The target is UPF0102 protein EDC28_101475, from Gammaproteobacteria.

Target sequence: MLFRLFPSKTAKGRHFEQDAERWLIKQGLSAVARNVRYRGGELDLVMRDGPLWVFVEVKYRQQQGFGGAHHAISQAQQQRLWQSARRYLAQQGLNEWDCQCRFDVMIYQGNQAPLWIKGAFDA

Starting binder sequence: MSYPPPRPLPVVNGRTGEPLVGIARPLEPVPPDAPVVRERVTVYDRNGRIVTTVELERRRPRR

Structure prediction before any mutation:
């Protein structure tokens, strides 16, 4: 269950979210919102790529995987992200049938170049 | 029960903008009714070399 606010989504998490947003703008996306909070969920970044709504989850990891590292996004987290995205679109006066949207992940891994995984999970 | 086919994902180097290739493969055979699939995404550069691996859990639609 728990979509935990802690452990460590603090100053370090906000730094990576800001960095990801700036970099994605350089890639041609438009920033719409950050840290949109709902009961039971939060959207890290809300972006647009033309007509496409792009919801970006920013993950941070101190060290890169060699045997043991992985960046799991659980089913429960995916459901909460989807519900939050639906709520956000509704607040904009939109419904999910009239919108194209995608969920991306930006993964920061220690000193390694971050990775932008497009369409990391479906609704 | 079988392995679903590998699922390509667009990946981009978040520092340089270099396009990469992600290939998601199930970690185990997937029953038809399984609600969740654990996948390993292997990320390759343009030369076919592995950059990293990432594990994701993906929800499957129900029939």
């Amino acid at each position: 269950m728990l979509f935990r606010l802690f452990p460590s989504k603090t100053a370090k998490g906000r730094h990576f979210e800001q960095d990801a947003e700036r970099w994605l703008i350089k890639q041609g996306l438009s920033a719409v919102a950050r840290n949109v909070r709902y009961r039971g969920g939060e959207l890290d970044l809300v972006m647009r790529d033309g007509p496409l709504w792009v919801f970006v989850e920013v993950k941070y990891r101190q060290q890169q995987g060699f045997g043991g590292a992985h960046h799991a996004i659980s089913q429960a987290q995916q459901q909460r992200l989807w519900q939050s995205a639906r709520r956000y679109l509704a607040q904009q006066g939109l419904n999910e049938w009239d919108c194209q949207c995608r969920f991306d992940v930006m993964i920061y891994q220690g000193n390694q170049a971050p990775l932008w995984i497009k369409g990391a999970f479906d609704a | 029960m079988s392995y679903p086919p590998p699922r390509p994902l667009p990946v981009v180097n978040g520092r340089t903008g270099e396009p990469l290739v992600g290939i998601a493969r199930p970690l185990e055979p997937v029953p038809p009714d399984a609600p969740v699939v654990r996948e390993r995404v292997t990320v390759y550069d343009r030369n076919g070399r592995i950059v990293t691996t990432v594990e994701l859990e993906r929800r499957r639609p129900r029939r």

Every structure and binding outcome described here is a computational prediction, not a measurement.

## Variant 1: G14N, V54Q, E55Q

Three changes are made to the binder: G14N, V54Q and E55Q. Its loop residue Gly14 forms backbone hydrogen bonds with target Trp23 and Pro114. In its fourth strand, Val54 rests against target His71 and Ile107, and Glu55 against His70.

The predicted outcome is a steep decline in binding, so the starting design remains the parent sequence. The variant cannot be placed reliably on the target. Crowding at position 14 or lost hydrophobic contact at 54 could be responsible.

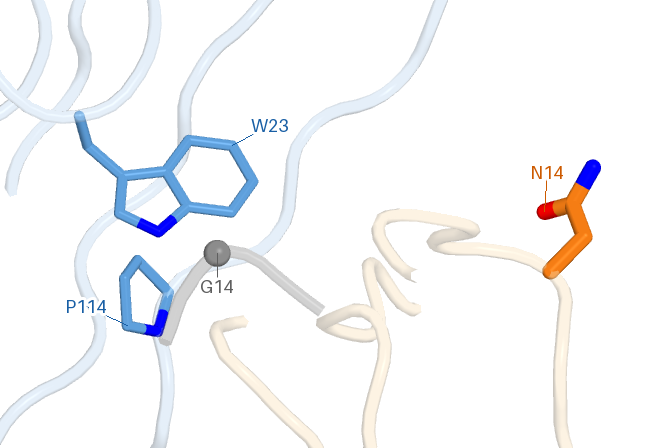
G14N near target Trp23 and Pro114, with the variant laid onto the earlier pose, the old side chain gray, the new one orange and target residues blue. Each close-up shows one of several predicted models, with close polar atoms joined by dashes; the text goes by what most predictions agree on, which may be fewer bonds.

## Variant 2: N13D

Binder Asn13, in the first strand, only grazes target Trp23, Ala113 and Pro114. Following N13D, the binder is expected to bind about as tightly as the parent sequence, which is kept. Asp13 is equally peripheral, which may explain why its charge is tolerated, although binder Arg15 loses contact with target Gln112 and Pro114.

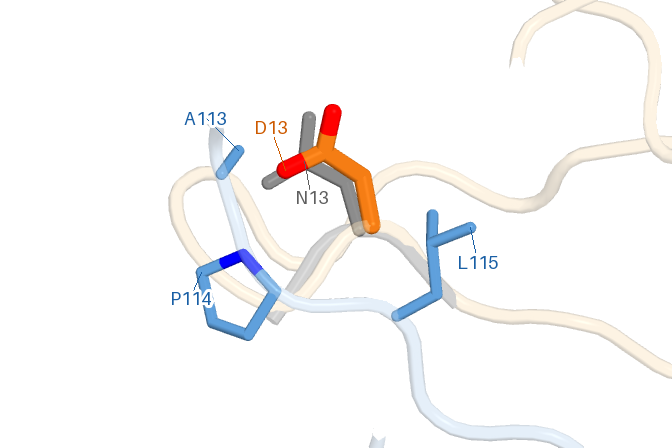
N13D beside target Ala113, Pro114 and Leu115.

## Variant 3: R7S

R7S replaces a first-strand arginine that has no lasting contact with the target. The prediction is essentially unchanged affinity, and Arg7 stays. Serine does not engage the target either.

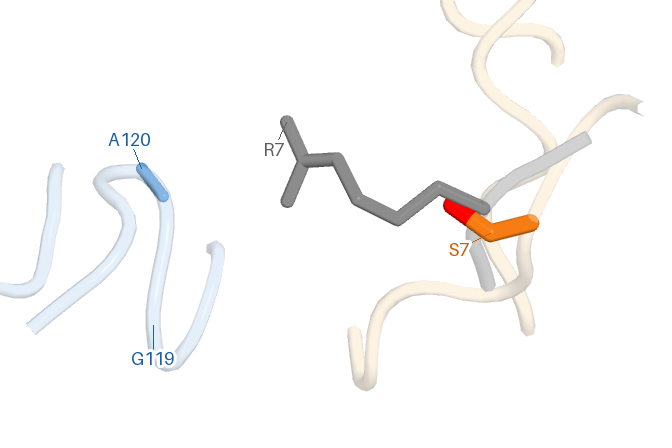
R7S with target Gly119 and Ala120.

## Variant 4: L9Q, P10W, R58Y

L9Q and P10W alter the binder's first strand, where Leu9 touches target Ile117 and Pro10 meets Lys118 through packing and a backbone hydrogen bond. R58Y replaces a fourth-strand arginine that skims target Gln78.

Against the parent sequence, modelled binding is weaker, and the changes are dropped. No dependable pose emerges, so contacts cannot identify the cause.

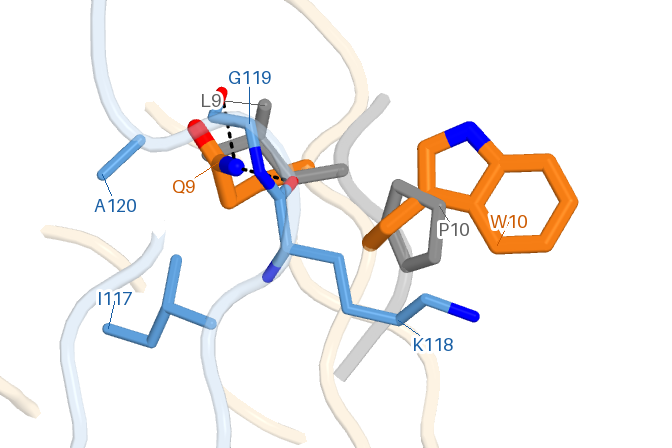
L9Q and P10W with target Ile117, Lys118, Gly119 and Ala120.

## Variant 5: R15L, V51N, E55N

The binder receives R15L, V51N and E55N. Its loop residue Arg15 hydrogen-bonds to the backbone of target Gln112 and lies against Ala113 and Pro114. In its fourth strand, Val51 has no regular partner and Glu55 touches target His70.

The computed outcome is little change in binding, and the parent sequence stands. Leu15 preserves the packing without the hydrogen bond, both asparagines make only glancing contact, and binder Thr52 gains a hydrogen bond to target Gln109. Gains and losses may roughly cancel.

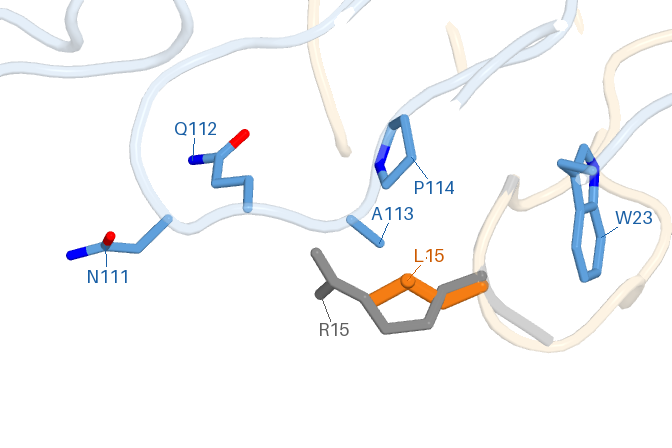
R15L with target Trp23, Asn111, Gln112, Ala113 and Pro114.

## Variant 6: V11L

Binder Val11, in the first strand, sits against target Leu115 and Ile117. With V11L, the binder is predicted to hold about as tightly as before, so valine is retained.

Leu11 keeps only the Ile117 contact, and binder Pro10 disengages from target Lys118. New contacts may compensate: binder Val43 reaches target Leu115, while Thr52 and Glu57 hydrogen-bond to target Gln109 and Ile73, respectively.

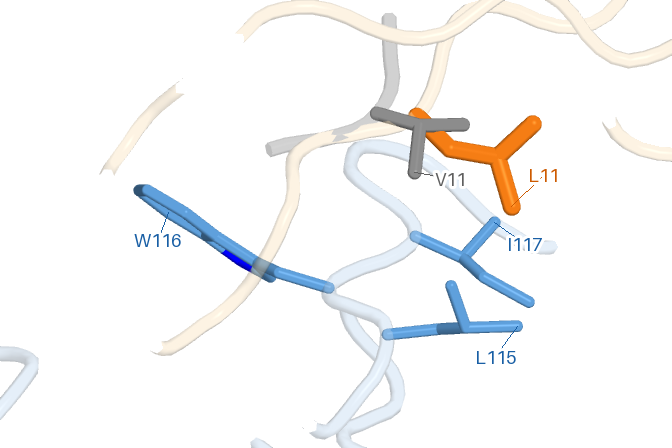
V11L beside target Leu115, Trp116 and Ile117.

## Variant 7: E57F

E57F replaces a fourth-strand glutamate that touches target Ser74 and hydrogen-bonds through its backbone to Gln78. The prediction is a large gain of affinity, and this variant becomes the parent sequence.

Phe57 keeps both interactions and also packs against Gln75 and Gln78 in a target helix. The ring probably offers the glutamines' methylene groups and flat amides a broader surface than glutamate does, with no charge to desolvate. Elsewhere, binder Val36 meets target Trp82, Val43 meets Leu115, and Thr52 hydrogen-bonds to Gln109.

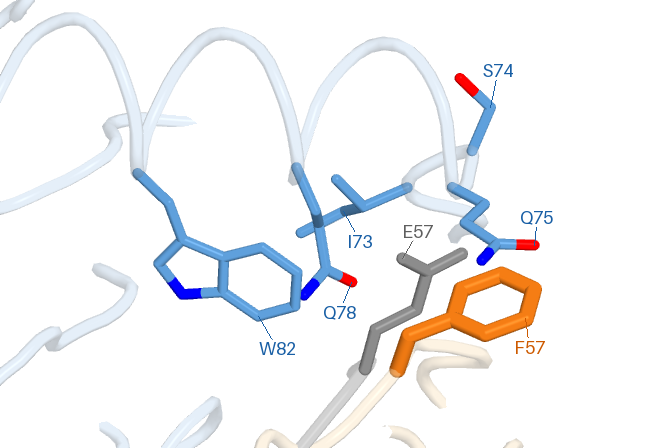
E57F with target Ile73, Ser74, Gln75, Gln78 and Trp82, the old binder laid onto the new pose.

## Variant 8: R15E, T52G, V54L

This variant combines R15E, T52G and V54L. Binder Arg15 now hydrogen-bonds to the backbone of target Asn111 and touches Ala113. Binder Thr52 bonds to target Gln109 and the Ala69 backbone and leans on Leu115, while binder Val54 contacts target His71.

Compared with the parent sequence, predicted binding is far weaker, and the variant is discarded. Its placement is too uncertain to reveal why. The loss may belong to this combination rather than to any one change.

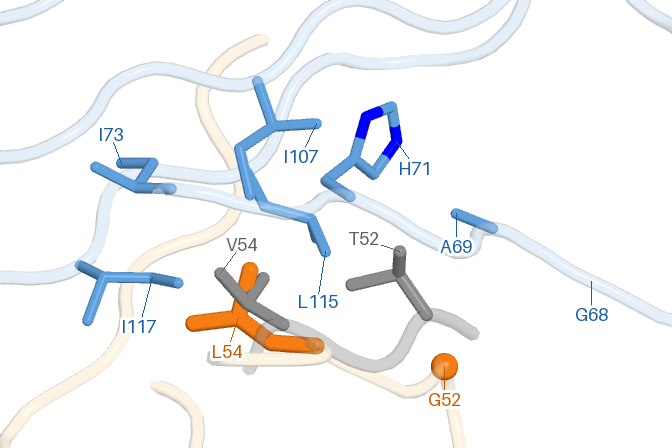
V54L and T52G with target residues including Ala69, His71, Ile73, Ile107 and Leu115.

## Variant 9: F57L

The change F57L removes the binder's ring from target Ser74, Gln75 and Gln78. The modelled outcome is a decline in binding, so Phe57 stays.

Leucine keeps the backbone bond to Gln78 but packs only against Ser74 and Gln75. Binder Thr53 also loses its hydrogen bonds to target Ala69, His70 and His71. Hydrophobicity alone appears insufficient, and the ring's reach may help seat the whole strand.

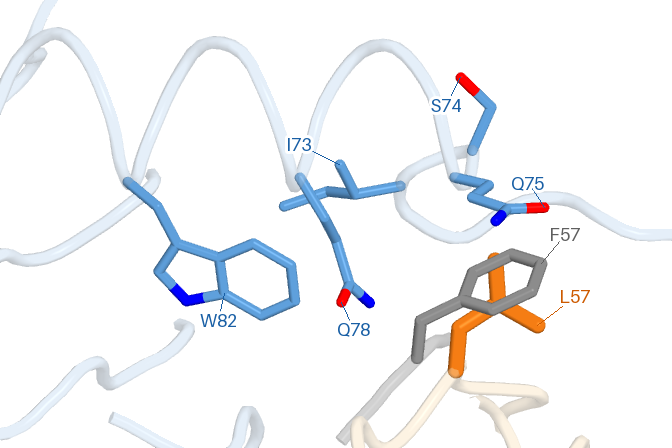
F57L with target Ile73, Ser74, Gln75, Gln78 and Trp82.

## Variant 10: V11I

Binder Val11 contacts target Ile117 in the parent sequence. Following V11I, the binder is expected to bind less tightly, and the change is not kept.

Ile11 touches both Leu115 and Ile117, and binder Leu9 also reaches Ile117. However, binder Val51 and Thr52 lose target Leu115, and Val36 shifts from target Trp82 to Gln75. The added bulk may gain local contact at the expense of neighbouring strands.

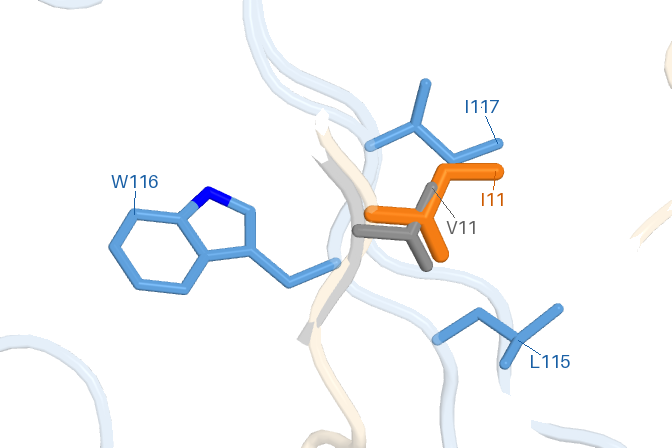
V11I beside target Leu115, Trp116 and Ile117.

## Variant 11: P10E, R15E, V54L

P10E, R15E and V54L are made together. Binder Pro10 pairs with target Lys118, Arg15 contacts target Asn111 and Ala113, and Val54 touches target His71. A gain of affinity is predicted, and all three changes enter the parent sequence.

Glu10 preserves the backbone bond and packing with Lys118 and adds a salt bridge. Leu54 extends across target His71, Ala72, Ile73, Val105 and Ile107, while Glu15 retains only the Ala113 contact. Binder Arg7 gains a bond to the target's Ala120 backbone, though some packing elsewhere is lost.

Charge pairing and fuller coverage of a largely hydrophobic patch are plausible causes, but neither is isolated. R15E and V54L also occur in variant 8, so the accompanying change evidently matters.

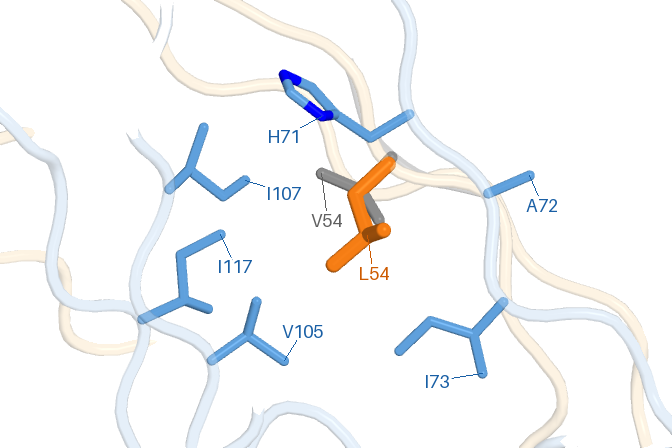
V54L with target His71, Ala72, Ile73, Val105, Ile107 and Ile117.

## Variant 12: N47D

N47D alters a binder loop asparagine with no persistent target contact. Predicted binding is about equivalent to that of the parent sequence, which stands. Asp47 also stays clear of the target, so its charge probably matters little.

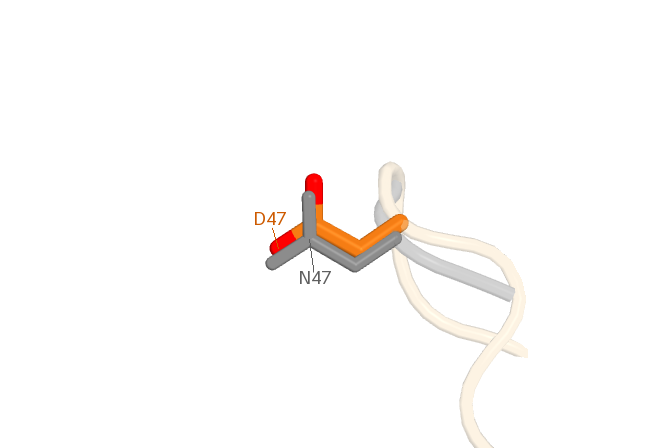
N47D, with no target residue near enough to draw.

## Variant 13: P8V, I50V, T52G

The binder takes on P8V, I50V and T52G. Its first-strand Pro8 has no stable partner, its loop residue Ile50 touches target Gly67, and its Thr52 engages target Ala69, Gln109 and Leu115. The computed outcome is no appreciable change in binding, and none of the changes is kept.

Neither valine holds a contact, and Gly52 merely brushes Ala69 and Leu115. Neighbours may compensate: binder Val51 moves its backbone bond from target Gln109 to Gln112 and reaches Leu115, while Leu54 adds target Ile117. The threonine thus seems dispensable in this setting.

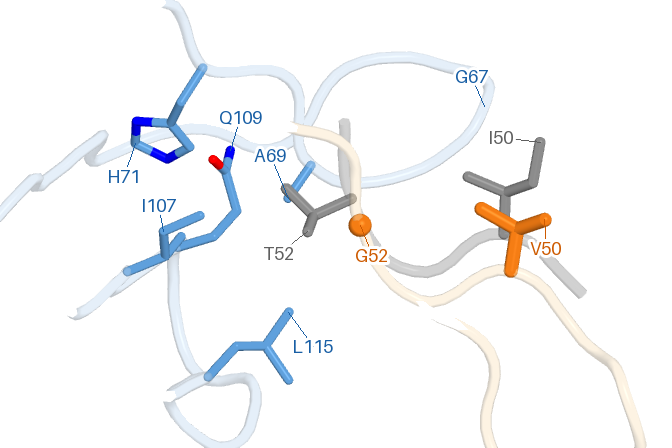
T52G and I50V with target Gly67, Ala69, His71, Ile107, Gln109 and Leu115.

## Variant 14: V41L, T53Q, L54N

Binder Val41, in the third strand, lightly contacts target Ile117. Binder Thr53 pairs with the backbone of target Ala69 and His71 and bonds to His70, while Leu54 covers the hydrophobic patch. After V41L, T53Q and L54N, the binder is predicted to bind far less tightly, and the parent sequence is retained.

Leu41 settles against Ile117, but Gln53 and Asn54 make only faint contacts, and binder Val51 and Thr52 lose hydrogen bonds. A polar amide probably suits the patch poorly and loosens the strand pairing, although the other changes may contribute.

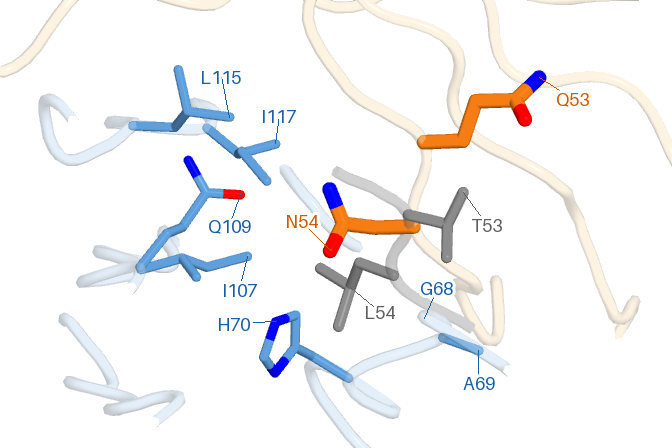
L54N and T53Q with target residues including Ala69, His70, Ile107, Gln109 and Leu115.

## Variant 15: I50V

I50V alone shortens the binder side chain that touches target Gly67. The prediction is roughly unchanged affinity, and Ile50 stays. Valine loses the contact, which suggests that it contributes little.

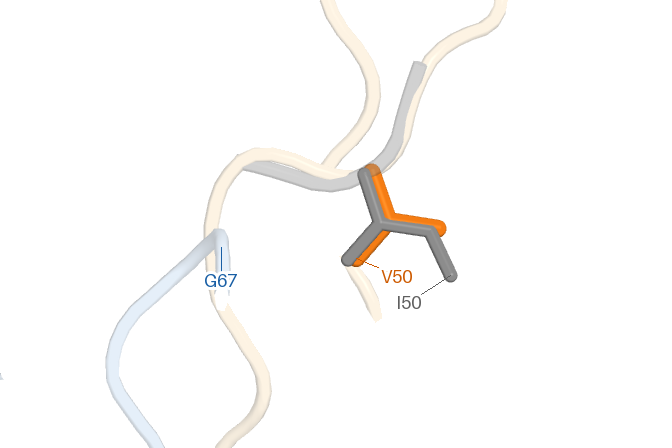
I50V near target Gly67.

## Variant 16: S2T

S2T replaces a serine near the binder's amino terminus that does not consistently meet the target. Modelled binding is about level with the parent sequence, so the change is left out. Thr2 likewise finds no partner.

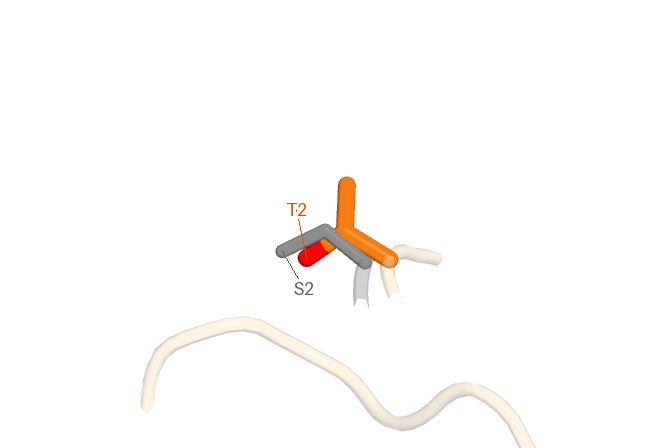
S2T, with no target residue close enough to show.

## What the predictions favor

The best design is variant 11, which carries P10E, R15E, V54L and E57F. Its interface is modelled with confidence, and it is predicted to bind far better than the starting design.

Final binder sequence: MSYPPPRPLEVVNGETGEPLVGIARPLEPVPPDAPVVRERVTVYDRNGRIVTTLELFRRRPRR

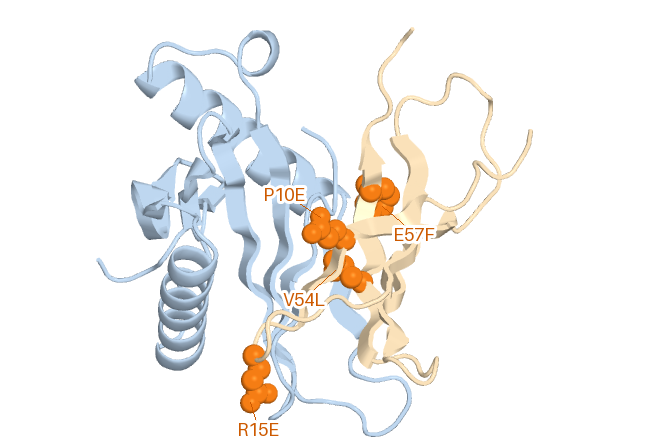
The final complex, with the target pale blue, the binder pale orange and side chains that differ from the start as orange spheres.

The predictions favor a binder that pairs backbone to backbone with two stretches of the target. Binder positions 10, 12 and 14 bond to target Lys118, Trp116 and Pro114, while positions 53 and 55 bond along target Ala69, His71 and Ile73.

The clearest side-chain preference is for phenylalanine at binder position 57, against target Ser74, Gln75 and Gln78, where it outperforms both glutamate and leucine. Leucine at 54, over target Ile73, Val105 and Ile107, and glutamate at 10, beside target Lys118, are favored as part of a set with Glu15. Valine suffices at 11, where leucine brings no predicted gain and isoleucine a loss.

The predictions argue against polar amides at 54 and suggest caution in replacing Gly14 or combining Gln9 with Trp10, though all of this evidence comes from grouped changes. The substitutions tried at binder positions 2, 7, 13, 47 and 50 make little computed difference. Added bulk appears most useful where it covers more of the target while leaving both backbone pairings intact.